Researcher: The target is human acetyl-coenzyme A thioesterase (ACOT12).

Target sequence: CIHWDISKQASLSDSNVEALKKLAAKRGWEVTSTVEKIKIYTLEEHDVLSVWVEKHVGSPAHLAYRLLSDFTKRPLWDPHFVSCEVIDWVSEDDQLYHITCPILNDDKPKDLVVLVSRRKPLKDGNTYTVAVKSVILPSVPPSPQYIRSEIICAGFLIHAIDSNSCIVSYFNHMSASILPYFAGNLGGWSKSIEETAASCIQFLENPPDD

Starting nanobody, numbered sequentially along its chain: QVQLVESGGGLVQAGGSLRLSCAASGRTFSSYAMAWFRRAPGKEREFVAAISWSGGSTFYTDSVKGRFTISRDHAKNTVSLQMNSLRPEDTAVYYCAAQTYKSTYRSEEQYDYWGQGTRVTVSA

In silico complex, binder last:
């Protein structure tokens, strides 16, 4: 987990974006589920399972980017997030968030402190990037109310298809210690991912009023 | 609750400089992000500049980049806007605003506390 250092904010943000792009570019992704608008891929690397959820969305890419970039709206569609609050604005494209998650069993709920790094496509490109990585921030230390957890590398790559549609790819490079997927049932895990992806599509195609 | 009071406005010739100041009072001021907005005659209020709580990150609308500098003094509970190379188009009432960190710094709807404004007139 990376210690937050404001003097290195630009390099940390660029590193966050590059880690997501490297994850997406890896070889060996295997399809494990295909339903109408949703395709799920997995990649096994020793003791880590990475997930890629590809969604076809009937919404312009720039709107999907704006909605997915705003993590305060994440709980509206993603049941794994209870609250997402901005800790600080790092740059025009980068923010620090505190995130809380629901209680799974009788354990304490989990929380996260993350850097969200956002990038619009280069002049001739069609890909928007929203990268997420946990950081250690001394001003927001772990508290007894939560189990401080870690996101190694996660985020969205959003590819424009035409003026009214895009492909939204979600990636998550999971540490075994924080993965809810180890509930002991791959069928149940895959179904939960499909339901979350469907909720994401509905949110992006029917956004809330401002 | 926070109360904001702007000062430093006035009349200045094009090419000149002014420094606006915003004094804040209240028990929780140090945890707010701060911004300046302006309203030109006959126009809607628009974003000018914002500064993070730590003072390490500053943000500007394109038309003022390189000419305006926002800064913050936690000991004095003030935020300032240094305005250089002023143009007639900068004529407006300037407002200081504060928010408890939301997703965006540019939208006036996200700001909970506002000052009454200080007038800046830039003559040709």
């Amino acid at each position: 987990c990376i210690h937050w250092d404001i003097s290195k904010q630009a390099s940390l943000s660029d590193s966050n974006v590059e880690a997501l792009k490297k994850l997406a570019a890896k070889r060996g992704w295997e399809v494990t589920s295909t339903v109408e608008k949703i395709k799920i891929y997995t990649l096994e690397e020793h003791d880590v399972l990475s997930v890629w959820v590809e969604k076809h969305v009937g919404s312009p890419a720039h709107l999907a980017y704006r909605l997915l970039s705003d993590f305060t709206k994440r709980p509206l569609w993603d049941p794994h997030f209870v609250s997402c609050e901005v800790i600080d604005w790092v740059s025009e494209d980068d923010q620090l968030y505190h995130i809380t998650c629901p209680i799974l069993n009788d354990d304490k709920p989990k929380d996260l402190v993350v850097l969200v790094s956002r990038r619009k496509p280069l002049k001739d490109g069609n890909t928007y990037t929203v990268a997420v990585k946990s950081v250690i921030l001394p001003s927001v230390p772990p508290s007894p109310q939560y189990i401080r957890s870690e996101i190694i590398c996660a985020g969205f790559l959003i590819h424009a298809i035409d003026s009214n549609s895009c492909i939204v790819s979600y990636f998550n490079h999971m540490s075994a210690s924080i993965l809810p997927y180890f509930a002991g049932n791959l069928g149940g895990w895959s179904k939960s991912i499909e339901e979350t992806a469907a909720s994401c599509i509905q949110f992006l195609e029917n956004p809330p009023d401002d | 609750q926070v109360q904001l009071v702007e000062s430093g406005g006035g009349l200045v010739q094009a090419g000149g400089s002014l420094r606006l100041s915003c004094a804040a009072s209240g028990r929780t001021f140090s945890s707010y992000a701060m911004a300046w907005f302006r309203r030109a005659p006959g126009k809607e209020r628009e974003f000018v500049a914002a500064i993070s709580w730590s003072g390490g990150s500053t943000f500007y609308t394109d038309s003022v980049k390189g000419r305006f500098t926002i800064s913050r003094d936690h000991a004095k509970n003030t935020v300032s806007l240094q305005m250089n190379s002023l143009r007639p188009e900068d004529t407006a009432v300037y407002y200081c605003a504060a928010q408890t960190y939301k997703s965006t710094y540019r939208s006036e709807e996200q700001y909970d506390y506002w000052g009454q404004g200080t007038r800046v007139t830039v003559s040709a």

Modeller: The structures and effects discussed here are computed predictions, and real binding may differ.

Researcher: The first step is S54R/T104Y/Q110E, with position 54 in CDR2 and the others in CDR3. What happens?

Modeller: The design is as poor a predicted binder as the start. Neither has a reliable placement on the target, so there are no dependable contacts to compare, and the mutations are dropped.

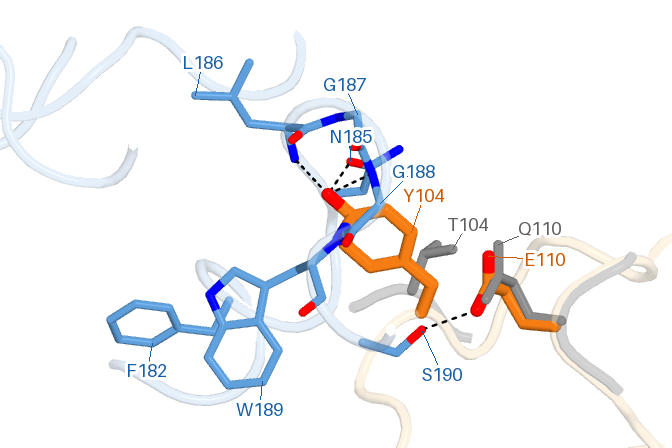
T104Y and Q110E near target F182, N185 and W189, with the old binder laid onto the new pose, old side chains in gray, new ones in orange and target residues in blue. Only one of the repeated predictions is pictured each time, with dashes for its possible hydrogen bonds; the description keeps to bonds found in a majority of the models.

Researcher: What about Y101W/S103V, both in CDR3?

Modeller: Predicted affinity stays just as low. A larger ring at 101 and a nonpolar side chain at 103 leave the nanobody without a defined binding position. The start remains the best design so far.

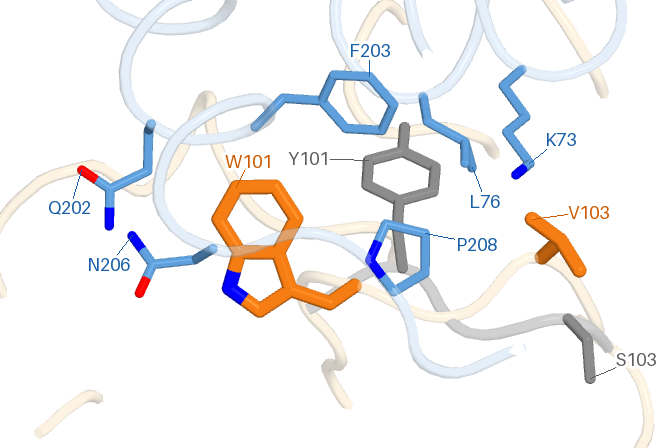
Y101W and S103V with target K73, L76, Q202 and F203.

Researcher: And S103V/T104F in the same loop?

Modeller: This is expected to leave affinity equally poor. Trading hydroxyl groups for hydrophobic side chains still gives no convincing complex, so the starting sequence stays.

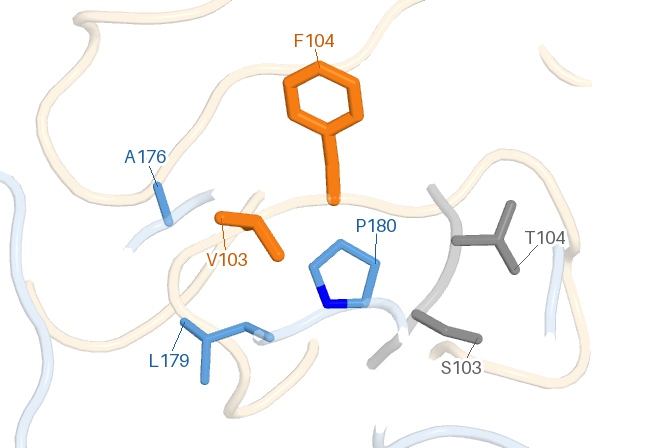
S103V and T104F beside target A176, L179 and P180.

Researcher: How does S54R/T104Y/S107Y/Q110E fare?

Modeller: Predicted affinity rises sharply, making this the best design so far. The nanobody now settles on a definite site. Its R54 hydrogen-bonds to the backbone of target I87. Its Y104 hydrogen-bonds to the backbone of target R66 and rests against target D70 and R118. Binder Y107 lies against that same helical R66, while binder E110 has no lasting contact.

Only S107Y separates this from the first step, so it makes the difference in this background, perhaps because a ring can cover an arginine side chain as serine cannot. Whether it would suffice alone is unknown.

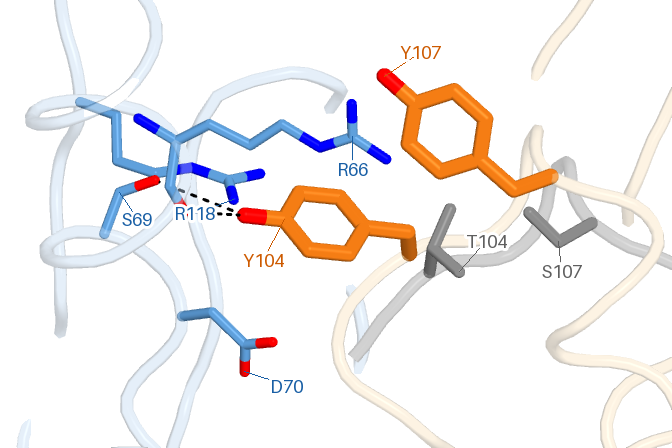
T104Y and S107Y with target R66, S69, D70 and R118.

Researcher: What follows from R27F/Y101R/Y107S, spanning CDR1 and CDR3?

Modeller: It is a far poorer predicted binder and is discarded. Binder R27 has no persistent contact to lose, but Y101 lies against target V86 and W89, and Y107 against target R66. Removing both rings plausibly explains why the placement becomes unreliable, though their effects cannot be separated.

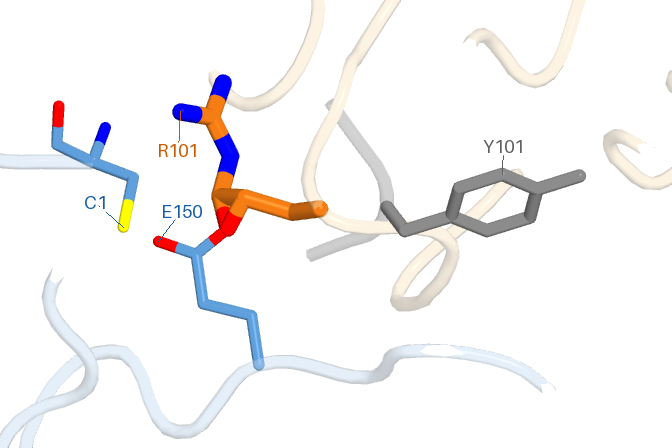
Y101R with target C1 and E150.

Researcher: What does S57M/S103L do, in CDR2 and CDR3?

Modeller: Predicted affinity falls steeply, so neither mutation is kept. Binder S57 only grazes target W89 and V90, whereas S103 hydrogen-bonds to target D70 and Y97 and, through its backbone, to target Q95. The mutant has no clear binding position. Leucine lacks serine's hydroxyl and needs more room, a likely cause, although the methionine may contribute.

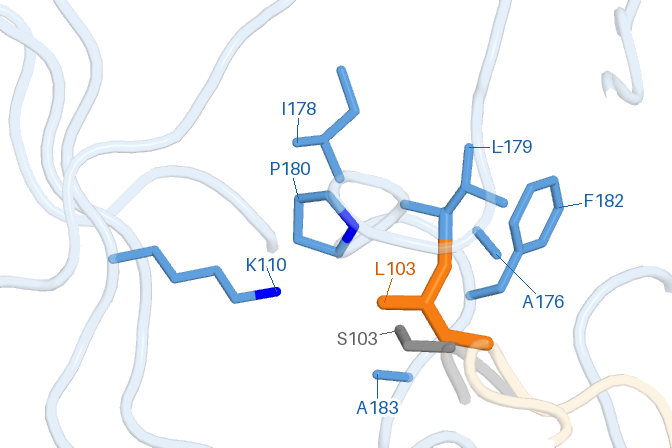
S103L among target K110, I178, L179 and F182.

Researcher: And Y101K by itself?

Modeller: It is expected to reduce affinity greatly and is set aside. The tyrosine's packing against target V86 and W89 gives way to an uncertain complex. In this design the ring seems to supply nonpolar contact that a flexible, charged lysine cannot replace.

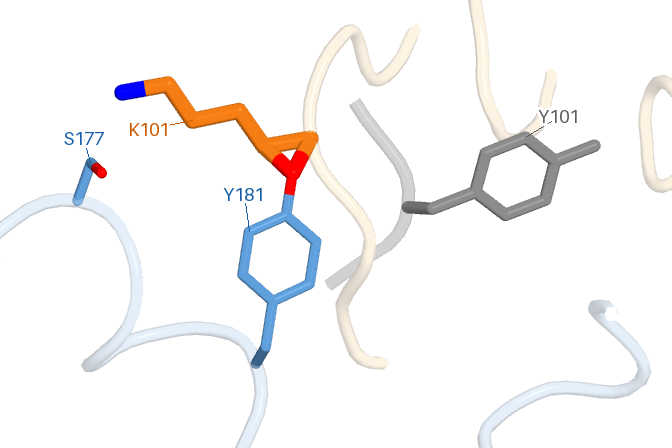
Y101K near target S177 and Y181.

Researcher: How about R27F/Q99L/Y101R?

Modeller: Predicted affinity probably falls, and the best design so far stands. Before the change, binder Q99 in CDR3 joins Y101 against target W89, while binder R27 has no regular partner. Afterwards no placement is dependable. Disturbed packing around that tryptophan is a reasonable guess, but no single mutation can be blamed.

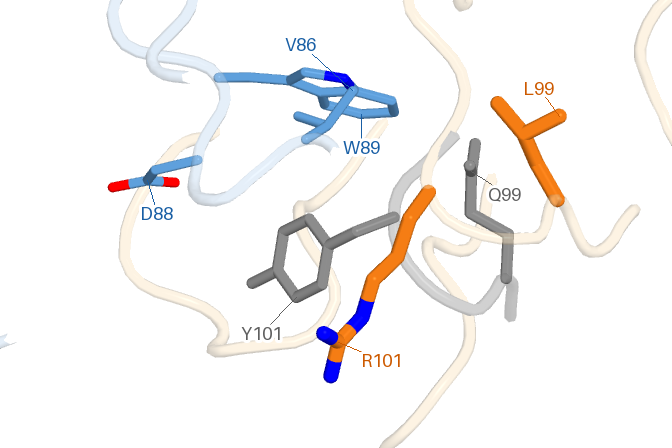
Y101R and Q99L with target V86, D88 and W89.

Researcher: What is the result of Q99L/T100P/Y101R?

Modeller: The result is a much poorer predicted binder, which is not carried forward. Binder T100 makes no consistent contact, but its neighbours both touch target W89, and replacing the whole stretch leaves the complex ill defined. Losing that packing may again be responsible.

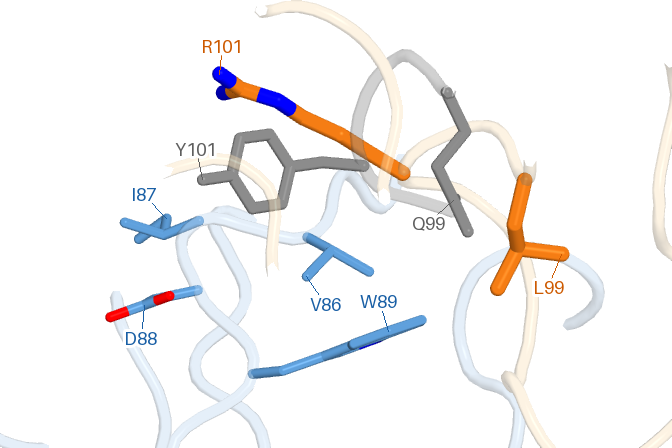
Y101R and Q99L beside target V86, I87, D88 and W89.

Researcher: What happens with S52N/Y105W, in CDR2 and CDR3?

Modeller: Predicted affinity rises, and this becomes the best design so far. Binder N52 keeps the hydrogen bond that serine makes to target D88. Binder W105 covers target W89 and E92 as tyrosine does, and its larger ring also reaches target S91.

Contacts shift elsewhere too. Binder W53 now lies against target V86 and W89, Y101 gives up its packing on them, and binder G55 loses a backbone hydrogen bond to target D88. Either mutation, or both, could underlie the gain.

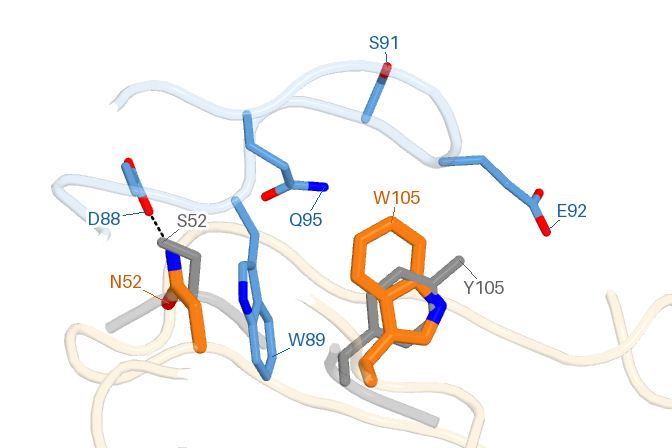
Y105W and S52N with target D88, W89, S91 and E92.

Researcher: What about E109K in CDR3?

Modeller: This mutation is expected to reduce affinity severely, so glutamate stays. Binder E109 forms a salt bridge with target R66. Lysine would put a positive charge beside that arginine, which probably explains why the nanobody no longer finds a settled position.

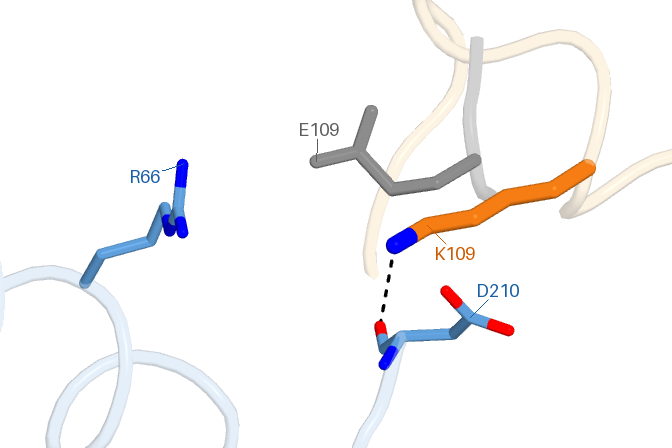
E109K with target R66 and D210.

Researcher: And W105Y alone?

Modeller: It is a poorer predicted binder, and tryptophan is retained at this step. Tyrosine still contacts target W89 and E92 and adds a hydrogen bond to the E92 backbone, but misses target S91. Binder N52 loses its bond to target D88, and binder W53 its contact with target V86. Binder Y104 trades packing on target R66 for a hydrogen bond to target R118. Here the losses apparently outweigh the new bonds.

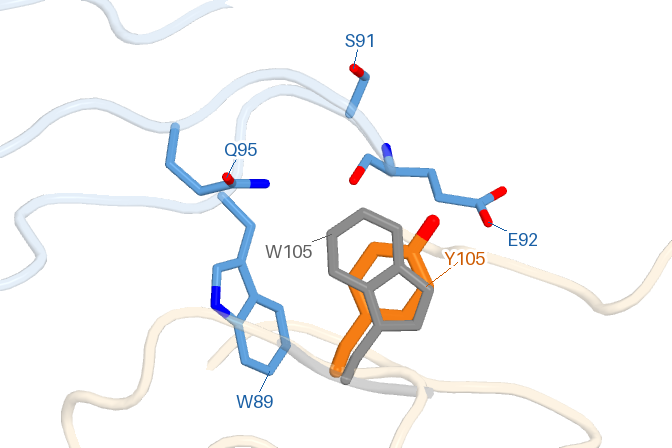
W105Y beside target W89, S91, E92 and Q95.

Researcher: How does T100P/Y101K fare?

Modeller: The pair is expected to enhance affinity and joins the best design so far. The contacts do not explain why. Position 100 has no stable partner before or after, Y101 only brushes target T72 and V86, and K101 only brushes V86.

The contrast with Y101K alone suggests that context matters. With binder W53 now covering target V86 and W89, the ring at 101 may be dispensable. Proline might also favourably stiffen the loop, although it does not rescue the earlier Q99L/T100P/Y101R.

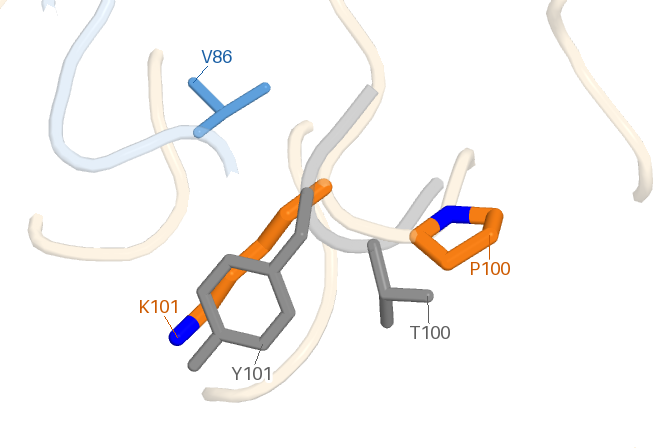
Y101K and T100P near target V86.

Researcher: What does R106E/Y107E do in CDR3?

Modeller: Predicted affinity falls a long way, and both mutations are dropped. Binder R106 forms a salt bridge with target E92 and Y107 rests on target R66, while the mutant cannot be placed reliably. Repulsion from E92 and loss of the ring are both plausible causes. Offering R66 another negative charge does not appear to compensate.

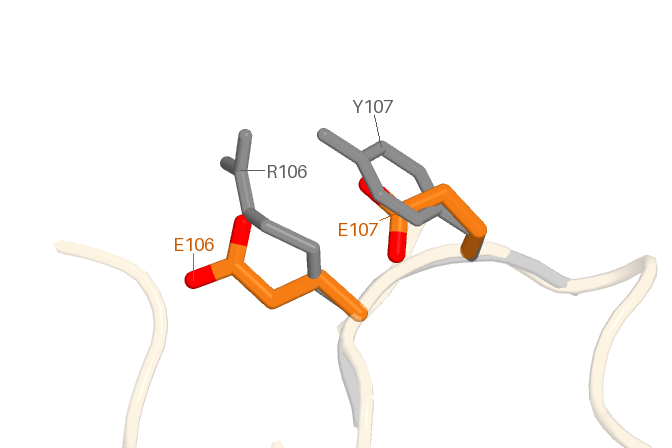
R106E and Y107E, with no target residue near enough to be drawn.

Researcher: What about G56S/W105Y, in CDR2 and CDR3?

Modeller: This is a better predicted binder and becomes the best design so far. Binder Y105 keeps the tryptophan's contacts with target W89, S91 and E92 and adds a hydrogen bond to the E92 backbone. Neither glycine nor serine at 56 engages the target steadily.

Unlike in the earlier W105Y step, tyrosine gains its bond without giving up S91, which may help. Both G56S and the inherited T100P/Y101K distinguish the two cases, so the serine cannot take sole credit.

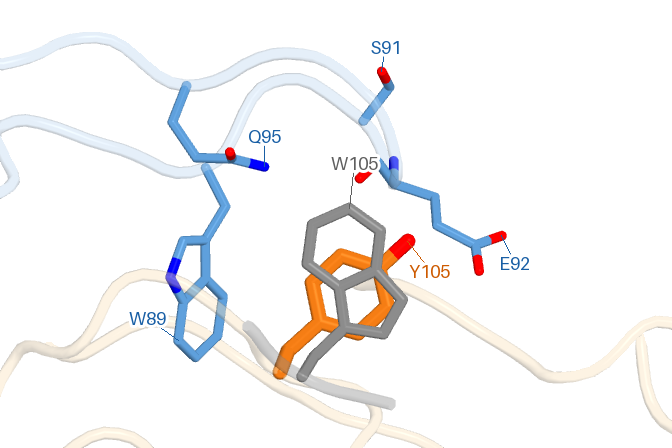
W105Y with target W89, S91, E92 and Q95.

Researcher: And W53I/S103V/Y104Q, across the same loops?

Modeller: These are expected to reduce affinity heavily and are rejected. Binder W53 spans target V86, D88 and W89, and S103 hydrogen-bonds to target D70 and Y97. Binder Y104 bonds to the backbone of target R66 and D70 and leans on target R118. Removing both rings and the serine hydroxyl leaves no trustworthy complex, and any of those losses could matter.

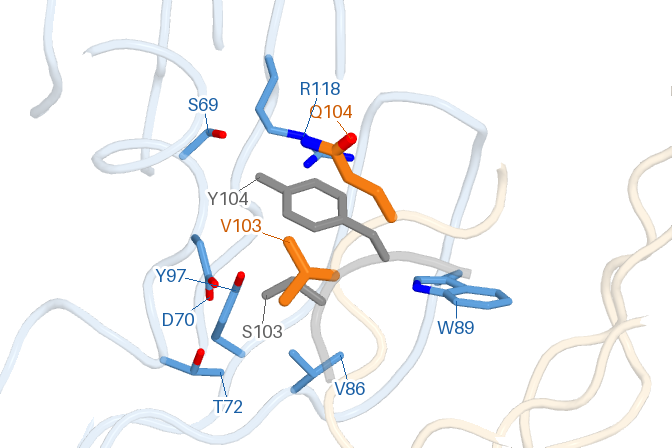
S103V and Y104Q among target D70, W89, Y97 and R118.

Researcher: What comes of F59T/K102I/Y111L, also in CDR2 and CDR3?

Modeller: Predicted affinity falls sharply, leaving the best design so far unchanged. Binder F59 sits against target W89 and V90, the backbone of binder K102 hydrogen-bonds to W89, and binder Y111 just skims it. The mutant's placement is uncertain. Threonine probably covers less of that nonpolar patch than phenylalanine, but the other mutations could also disturb CDR3.

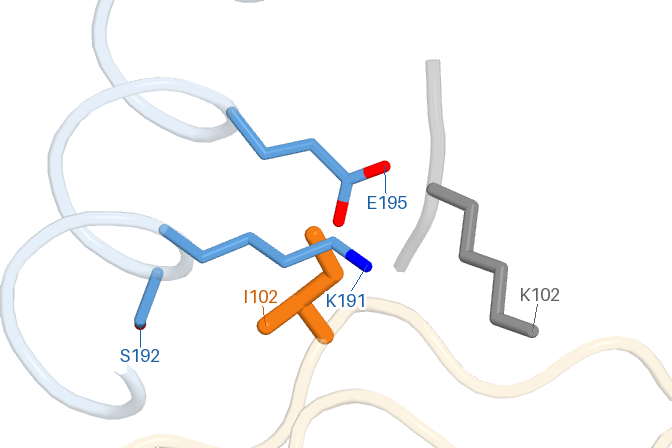
K102I near target K191, S192 and E195.

Researcher: Which design is best overall?

Modeller: The one carrying S52N/S54R/G56S/T100P/Y101K/T104Y/S107Y/Q110E. It is a far better predicted binder than the start, with moderate confidence in its modelled interface.

Final sequence: QVQLVESGGGLVQAGGSLRLSCAASGRTFSSYAMAWFRRAPGKEREFVAAINWRGSSTFYTDSVKGRFTISRDHAKNTVSLQMNSLRPEDTAVYYCAAQPKKSYYRYEEEYDYWGQGTRVTVSA

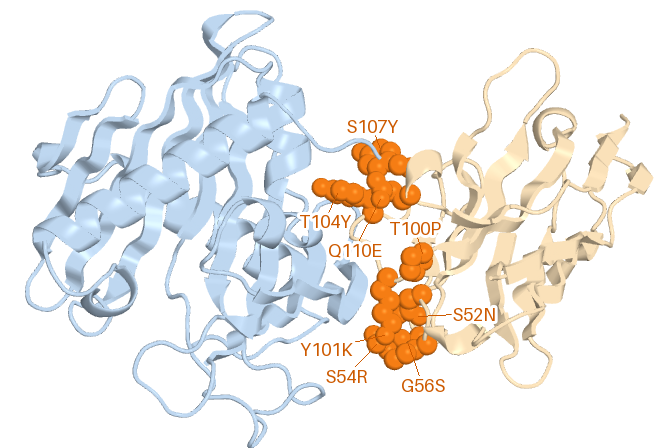
The whole final complex, with the target in pale blue, the binder in pale orange and side chains that differ from the start as orange spheres.

Researcher: What does this target want from a binder?

Modeller: The predictions favour aromatic cover for the target strand around W89, supplied by binder W53, F59 and Y105, with A33 and Q99 alongside. Whether tyrosine or tryptophan suits 105 depends on the surrounding sequence. The target's nearby acids take complementary partners: binder N52 and R54 meet D88, and binder R106 meets E92.

At the target helix and adjoining loop, the predictions favour a small hydroxyl side chain at binder 103 for target D70 and Y97, and tyrosines at 104 and 107 around target R66. Binder E109 and, in the final design, E110 form salt bridges with that arginine. The clearest single-position evidence supports Y107 and E109.

They argue against reversing the charge at 109, and probably at 106, or removing rings that lie against the target. Hydrophobic replacements at 103 never help, though they appear only alongside other mutations. Position 101 seems to accept lysine once its ring no longer carries contacts, so each mutation is best judged against the current interface.